# Nanobody mutations against a bacterial AsnC/Lrp protein

The target was a bacterial transcription regulator, an AsnC/Lrp ligand binding domain-containing protein.

Target sequence: MIAFVLCKLVAGLEQKAIQQIKSVRGVKDVYLTFGGWDAVLVAESDTIDKLSGLIVREVRGIHGVQTTETLVTTNL

Starting nanobody (VHH), numbered sequentially along the chain: QLQLVESGGGLVQAGGSLRLSCTASGSVFLQGWFRQGPGKEREFVAVIVVESLKPYYVDSVKGRFTISRDNAKNTLYLQMNSLKSEDTAVYYCAAIDLEELSKIYWGKGTRVTVSS

Predicted structure:
């Protein structure tokens, strides 16, 4: 399954946070954005539980990631 | 408010092809296709990142469907080949506004029926 995850990043830590996000298993791509969010990542996982664990434990645990919001899932 | 207008649905025999179109009235970050089959929940089909034109697909359509976009016409396409009866659904265009990323806009849908 694939999800698009919006991230807010800490000012001054964006590049470091993006590099760590890119290294998380299941993160396929990361795009820089403008407006109310700083990045959009593309995440893929076998199950919704694994996807939620990836977002909550690994991505949100990265120094420089403030908040995340998941936009799209394959199991609506 | 962003408007999405779909077209191209219809009746086709299994193994056939259809091309769906979706024109957006304004700037978008993501544009894609979802579908809802009879008695089923709405499911993701494909999406394209507008700036890069990089596509993403659900596994069940990889190799059969191609998503593309004409940025000059602000129009999204879905080329559907090797159609199966399980592809029968209402296909909805969806988009995320470049300036309001937390909101998803939906089209009214276009019906695709694949006869066996």
């Amino acid at each position: 399954m694939i999800a698009f995850v919006l991230c807010k990043l800490v000012a001054g830590l964006e590049q470091k946070a993006i590099q760590q996000i890119k290294s998380v298993r299941g993160v396929k791509d990361v795009y820089l954005t403008f407006g109310g969010w700083d990045a959009v990542l593309v995440a893929e996982s076998d199950t919704i539980d694994k996807l939620s664990g990836l977002i909550v434990r690994e991505v949100r645990g990265i120094h420089g990631v403030q908040t995340t919001e998941t936009l799209v899932t394959t199991n609506l | 408010q962003l408007q999405l207008v779909e077209s191209g649905g219809g009746l086709v025999q299994a193994g056939g092809s259809l091309r769906l179109s979706c024109t957006a009235s304004g700037s978008v970050f993501l544009q894609g296709w979802f579908r809802q089959g009879p008695g089923k929940e709405r499911e993701f089909v494909a999406v394209i990142v507008v700036e890069s034109l990089k596509p993403y697909y659900v596994d069940s359509v990889k190799g059969r469907f191609t998503i593309s976009r004409d940025n000059a016409k602000n129009t999204l396409y879905l080329q559907m080949n090797s159609l199966k009866s399980e592809d029968t659904a209402v296909y909805y265009c969806a988009a995320i506004d470049l300036e309001e990323l937390s909101k998803i806009y939906w089209g009214k849908g276009t019906r695709v029926t694949v006869s066996s």

Nothing here was measured experimentally; all structures and binding effects were computational predictions.

## 1. Candidate F29L

With F29L applied to the starting nanobody, binding was predicted to weaken. Binder F29 had rested against target Y31, T33 and V40, and leucine probably covered that patch less well than an aromatic ring. The variant could not be placed reliably on the target, and the starting design remained the current lead.

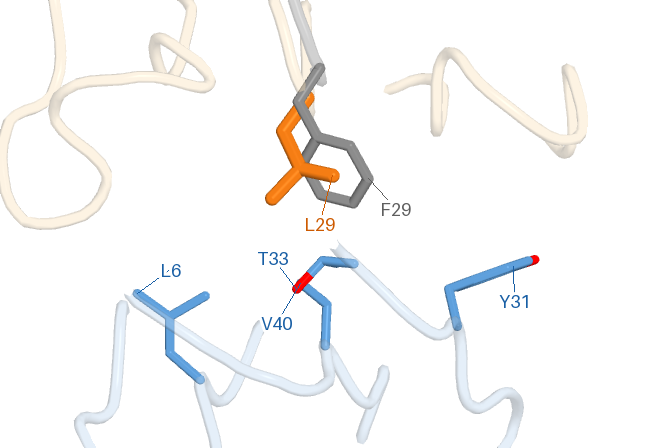
F29L with target L6, Y31, T33 and V40, showing the old side chain in gray, the new one in orange and target residues in blue. Throughout, dashed lines are the polar contacts of just the one model drawn; the text goes by what most predictions agree on, which may be fewer bonds.

## 2. Candidate Q31M

The Q31M variant was expected to associate about as readily as the current lead. Binder Q31 had no consistent contact with the target, so replacing its amide with a hydrophobic thioether may have had little to act on. The methionine's placement was uncertain, and glutamine stayed.

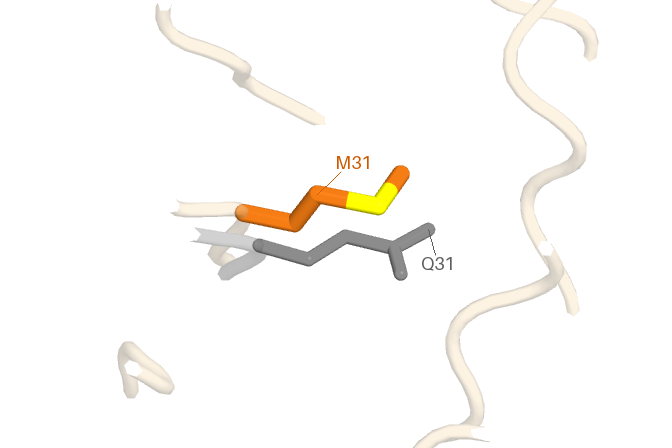
Q31M on the binder, with no target residue close enough to draw.

## 3. Candidate L30F

In the predictions, L30F performed on par with the current lead. Binder L30 lay against target F4. Phenylalanine could in principle pair with that ring, but no dependable pose emerged to show whether it did, and the mutation was not kept.

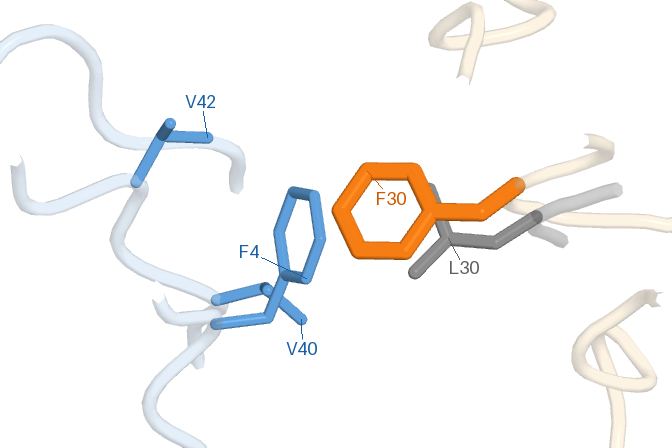
L30F with target F4, V40 and V42.

## 4. Candidate Y56A+L98Y

Y56A+L98Y brought predicted binding down. Binder Y56 had contacted target F4 and V42 and hydrogen-bonded to target D29 and Y31, whereas binder L98 only grazed target F34. Removing the well-connected tyrosine seemed the likelier cause, but the mutations came together and the resulting pose was uncertain. Both were dropped.

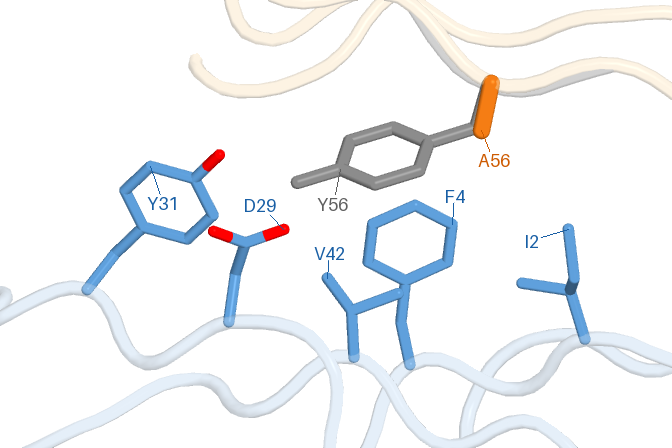
Y56A laid onto the earlier design's pose, with target I2, F4, D29, Y31 and V42.

## 5. Candidate Y56I

The binder was changed by Y56I, and predicted binding suffered. Isoleucine is hydrophobic but lacks both the broad ring that met target F4 and V42 and the hydroxyl that reached target D29 and Y31. With no trustworthy pose, those losses could not be separated. Tyrosine stayed.

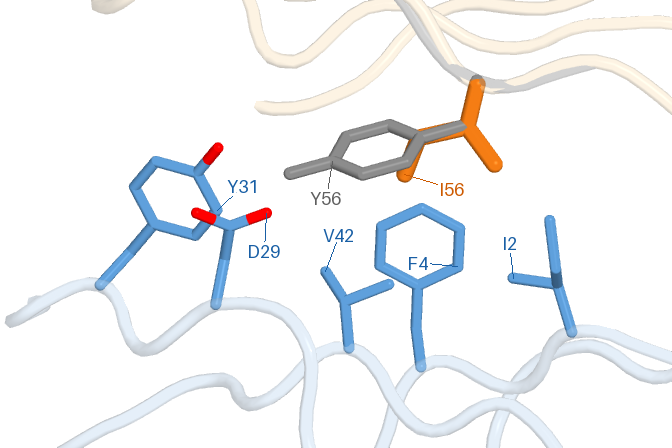
Y56I laid onto the earlier design's pose, with target I2, F4, D29, Y31 and V42.

## 6. Candidate I104W

When I104W was introduced, modelled binding improved, and this candidate became the current lead. Binder I104 had only just reached target L71. Tryptophan settled against target V72 and hydrogen-bonded to the backbone of target L71. The indole probably suited this strand because it combines a wide nonpolar face with an NH donor, which isoleucine's side chain lacks.

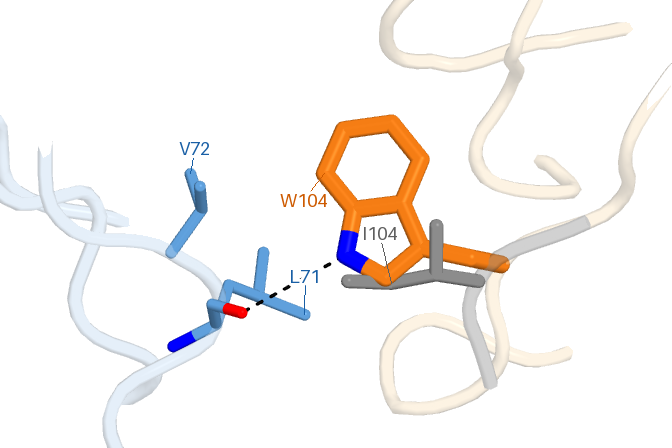
I104W with target L71 and V72.

## 7. Candidate E51I

With E51I applied, binding was predicted to stay about the same. Binder E51 had brushed target L32, while isoleucine leaned on target Y31. Elsewhere, binder F34 lost contact with target V72, and binder W104 lost its hydrogen bond to the target L71 backbone. Gain and losses may have cancelled, and the mutation was not kept.

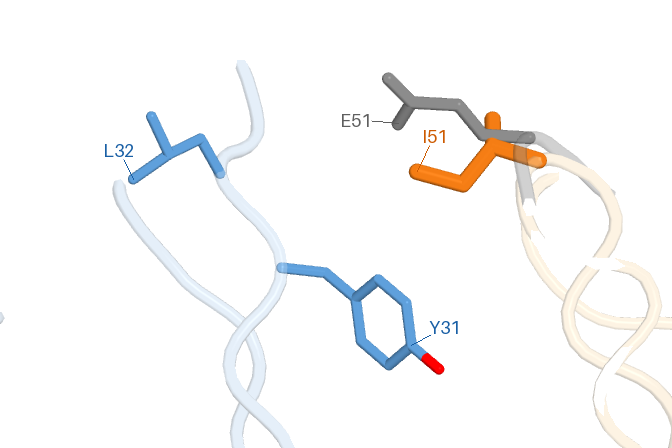
E51I with target Y31 and L32.

## 8. Candidate L30A

The L30A variant was expected to associate more readily than the current lead, so L30A was carried forward with I104W. Alanine still contacted target F4, as leucine had, but its surroundings shifted. Binder F29 gained target F4 and lost target T33, while binder F34 and F44 moved onto target T73 from V72 and T74, respectively. The smaller side chain plausibly gave these aromatics room to seat better.

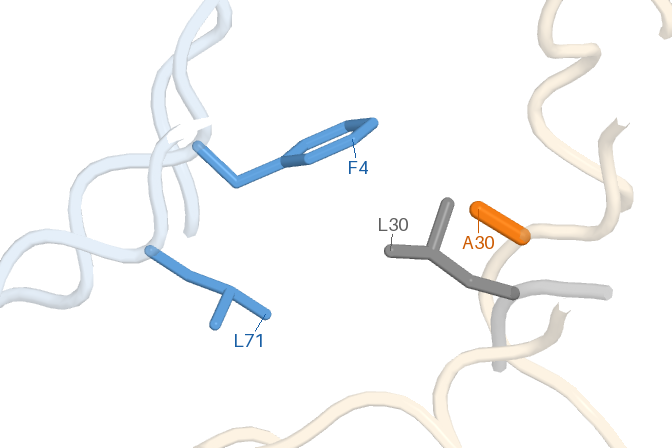
L30A with target F4 and L71.

## 9. Candidate S102T

S102T performed on par with the current lead in the predictions. Binder S102 made only glancing contact with target L6, E69 and L71. Threonine, larger by a methyl group, met target W37, but that contact apparently added little, and serine stayed.

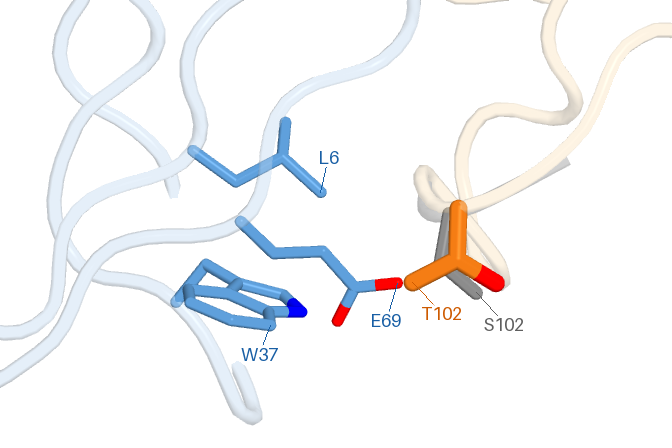
S102T with target L6, W37 and E69.

## 10. Candidate S52I

S52I sent predicted binding sharply down and was discarded. Binder S52 had both nestled against target Y31 and hydrogen-bonded to it. Isoleucine has no hydroxyl and branches close to the backbone, so it may have crowded the site as well as losing the bond. Its pose was too uncertain to confirm this.

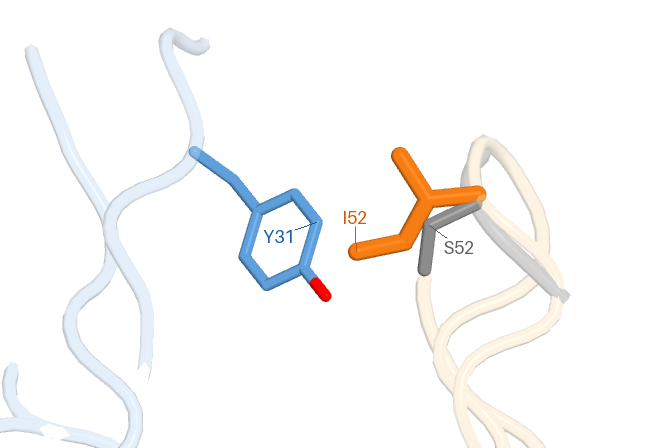
S52I laid onto the earlier design's pose, with target Y31.

## 11. Candidate S52L

The binder was changed by S52L, and predicted binding was impaired. Leucine only skimmed target Y31, giving up serine's hydrogen bond and close fit. Together with the isoleucine result, this suggested that a small polar residue suited the spot better than hydrophobic bulk. Serine was retained.

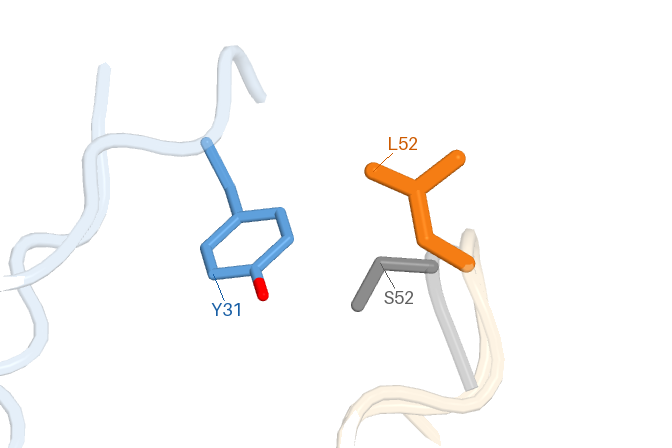
S52L with target Y31.

## 12. Candidate Y56V

When Y56V was introduced, modelled binding declined steeply. In the current lead, binder Y56 lay against target I2 and V42 and hydrogen-bonded to target D29 and Y31. Valine kept only the I2 contact, and binder V49 also lost target F4. Like alanine and isoleucine, valine was probably too small to span this patch, and it was dropped.

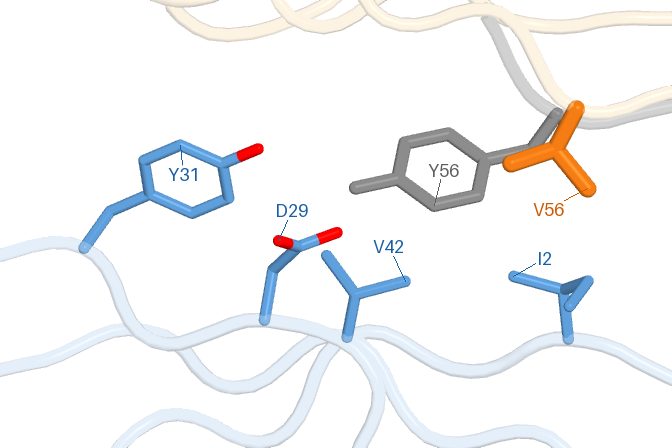
Y56V with target I2, D29, Y31 and V42.

## 13. Candidate V47W

With V47W applied, binding was predicted to weaken greatly. Tryptophan contacted target F4 as valine had, and binder F44 and L101 gained target I2 and V40, respectively. However, binder V49 lost target F4, and binder I96 lost target L71. The bulky indole may have disturbed the fit more than the new contacts could repay. The current lead stood.

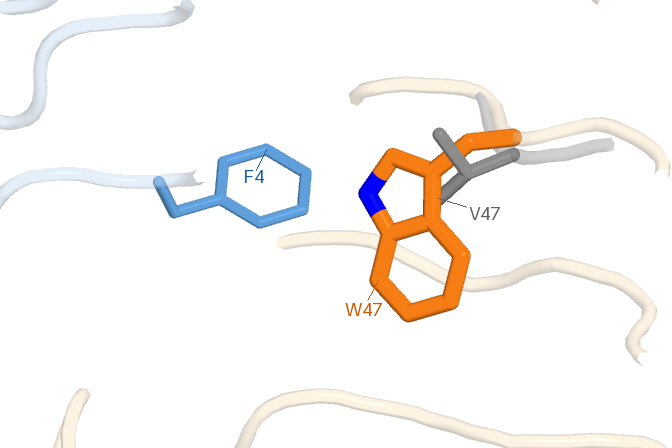
V47W with target F4.

## 14. Candidate E51I

The E51I variant, now in the L30A+I104W background, was expected to associate as readily as the current lead. Isoleucine replaced glutamate's faint contacts with target Y31 and L32 with firmer packing against Y31, and binder F29 regained target T33. These gains did not explain the flat result. Glutamate stayed.

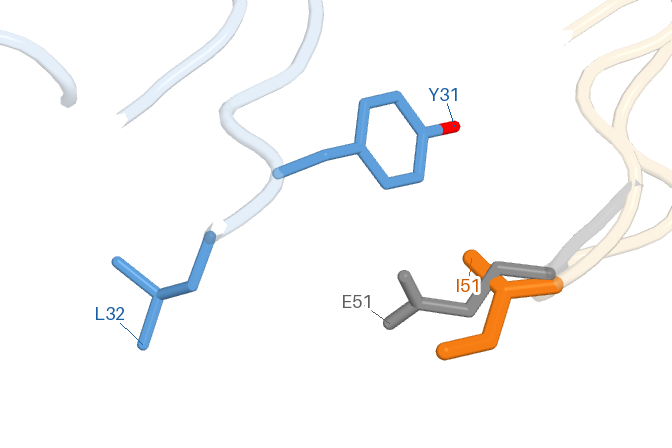
E51I with target Y31 and L32.

## 15. Candidate F29L

F29L, also retried in the L30A+I104W background, performed far worse than the current lead in the predictions. Binder F29 had bridged target F4, Y31 and V40, but leucine reached only V40. Binder W104 also lost target L71. This supported the idea that position 29 needed a ring to engage the target's aromatics, and phenylalanine was retained.

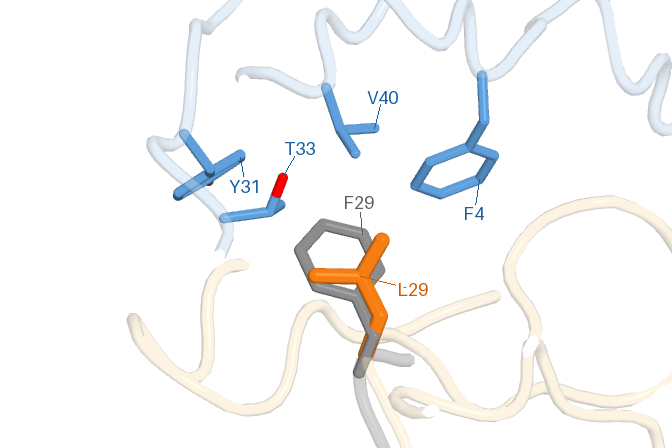
F29L with target F4, Y31, T33 and V40.

## 16. Candidate V47I+Y56W

V47I+Y56W moved predicted binding up, and both mutations entered the current lead. Binder I47 kept valine's contact with target F4. Binder W56 covered target I2, D29 and V42, without tyrosine's hydrogen bonds to target D29 and Y31. Binder E51 gained packing against target Y31, while binder V49 lost target F4.

Broad aromatic coverage at position 56 may therefore have mattered more than the hydroxyl, and position 47 apparently had room for a modest increase in size. Neither mutation was tried alone, so the credit belonged to the pair.

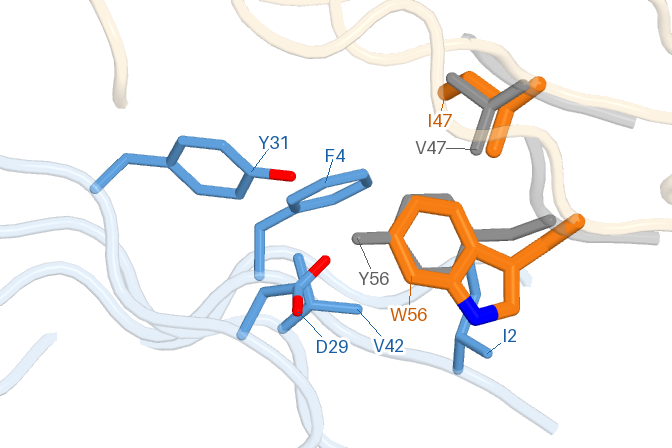
V47I+Y56W with target I2, F4, D29, Y31 and V42.

## 17. Candidate S102H+W104L

The binder was changed by S102H+W104L, and predicted binding was severely impaired. By this stage, binder W104 contacted target F4, L71, T73 and L76 and hydrogen-bonded to the target V72 backbone. Leucine retained only the L76 contact. Binder H102 stayed peripheral, brushing target L6, W37, E69 and L71, and binder V49 regained target F4. Losing the indole was the likeliest cause, although histidine's share was not isolated. Neither mutation was kept.

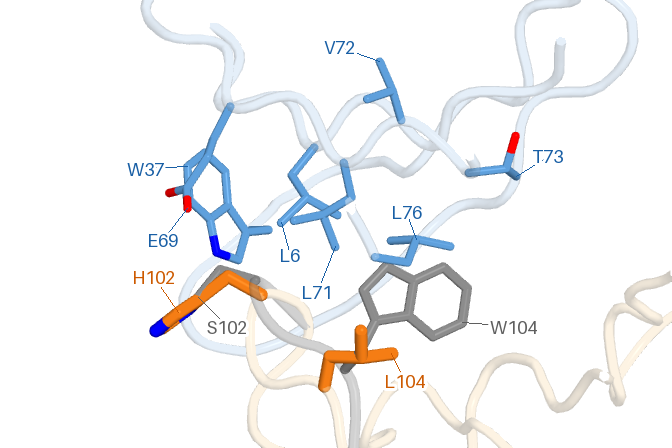
S102H+W104L with target L6, W37, E69, L71, V72, T73 and L76.

## 18. Candidate S102K

When S102K was introduced, modelled binding declined. Like serine, lysine only grazed target L6, E69 and L71, and it formed no salt bridge with E69. Binder E100 gained a backbone hydrogen bond to target W37, but binder W104 lost target L71. A long side chain with an unpaired charge may have been costly beside these leucines, and serine stayed.

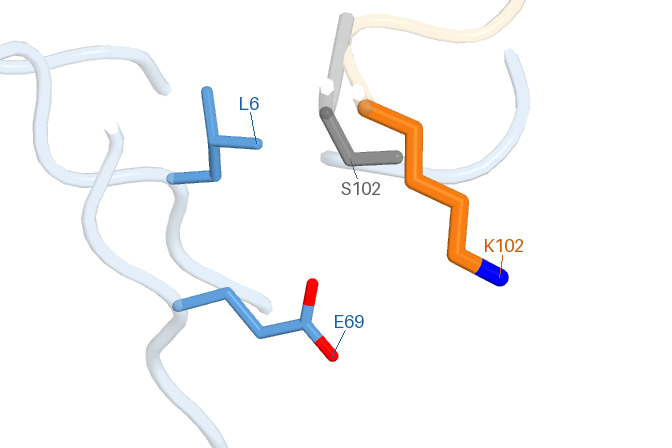
S102K with target L6 and E69.

## The final design and what the target wanted

The best design overall was candidate 16, carrying L30A+V47I+Y56W+I104W. It was predicted to bind far better than the starting nanobody, with moderate confidence in the modelled interface.

Final sequence: QLQLVESGGGLVQAGGSLRLSCTASGSVFAQGWFRQGPGKEREFVAIIVVESLKPWYVDSVKGRFTISRDNAKNTLYLQMNSLKSEDTAVYYCAAIDLEELSKWYWGKGTRVTVSS

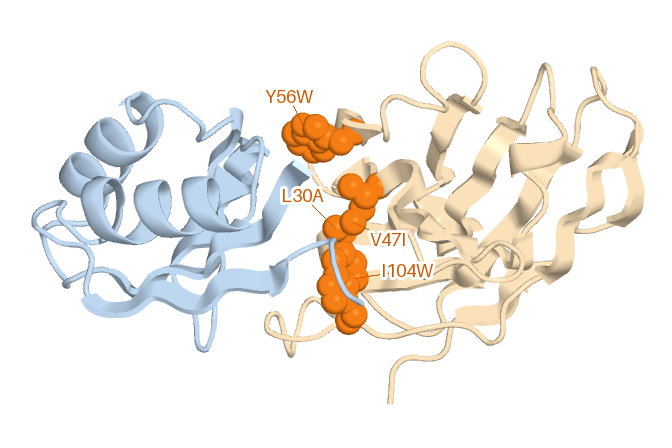
The whole final complex, with the target in pale blue, the binder in pale orange and the side chains that differ from the start as orange spheres.

The predictions favored large aromatics spread across the target's mostly hydrophobic strands. Binder F29 covered target F4, Y31 and V40, and binder W56 covered target I2, D29 and V42. Binder W104 met target F4, L71, T73 and L76 while hydrogen-bonding to the target backbone. Binder F34, F44, I96, L101 and W106 supplied further packing.

Around target F4, size appeared to matter. Alanine was favored at binder position 30, and isoleucine at 47 did well in combination with W56. The polar contacts came from binder S52, hydrogen-bonded to target Y31, and binder K54, whose salt bridge with target D29 was never tested by mutation.

The predictions argued against smaller aliphatic residues at binder positions 29, 56 and 104, tryptophan at 47, bulky hydrophobics at 52 and lysine at 102. Q31M, L30F, E51I and S102T offered no predicted advantage, so adding hydrophobic surface was not enough by itself.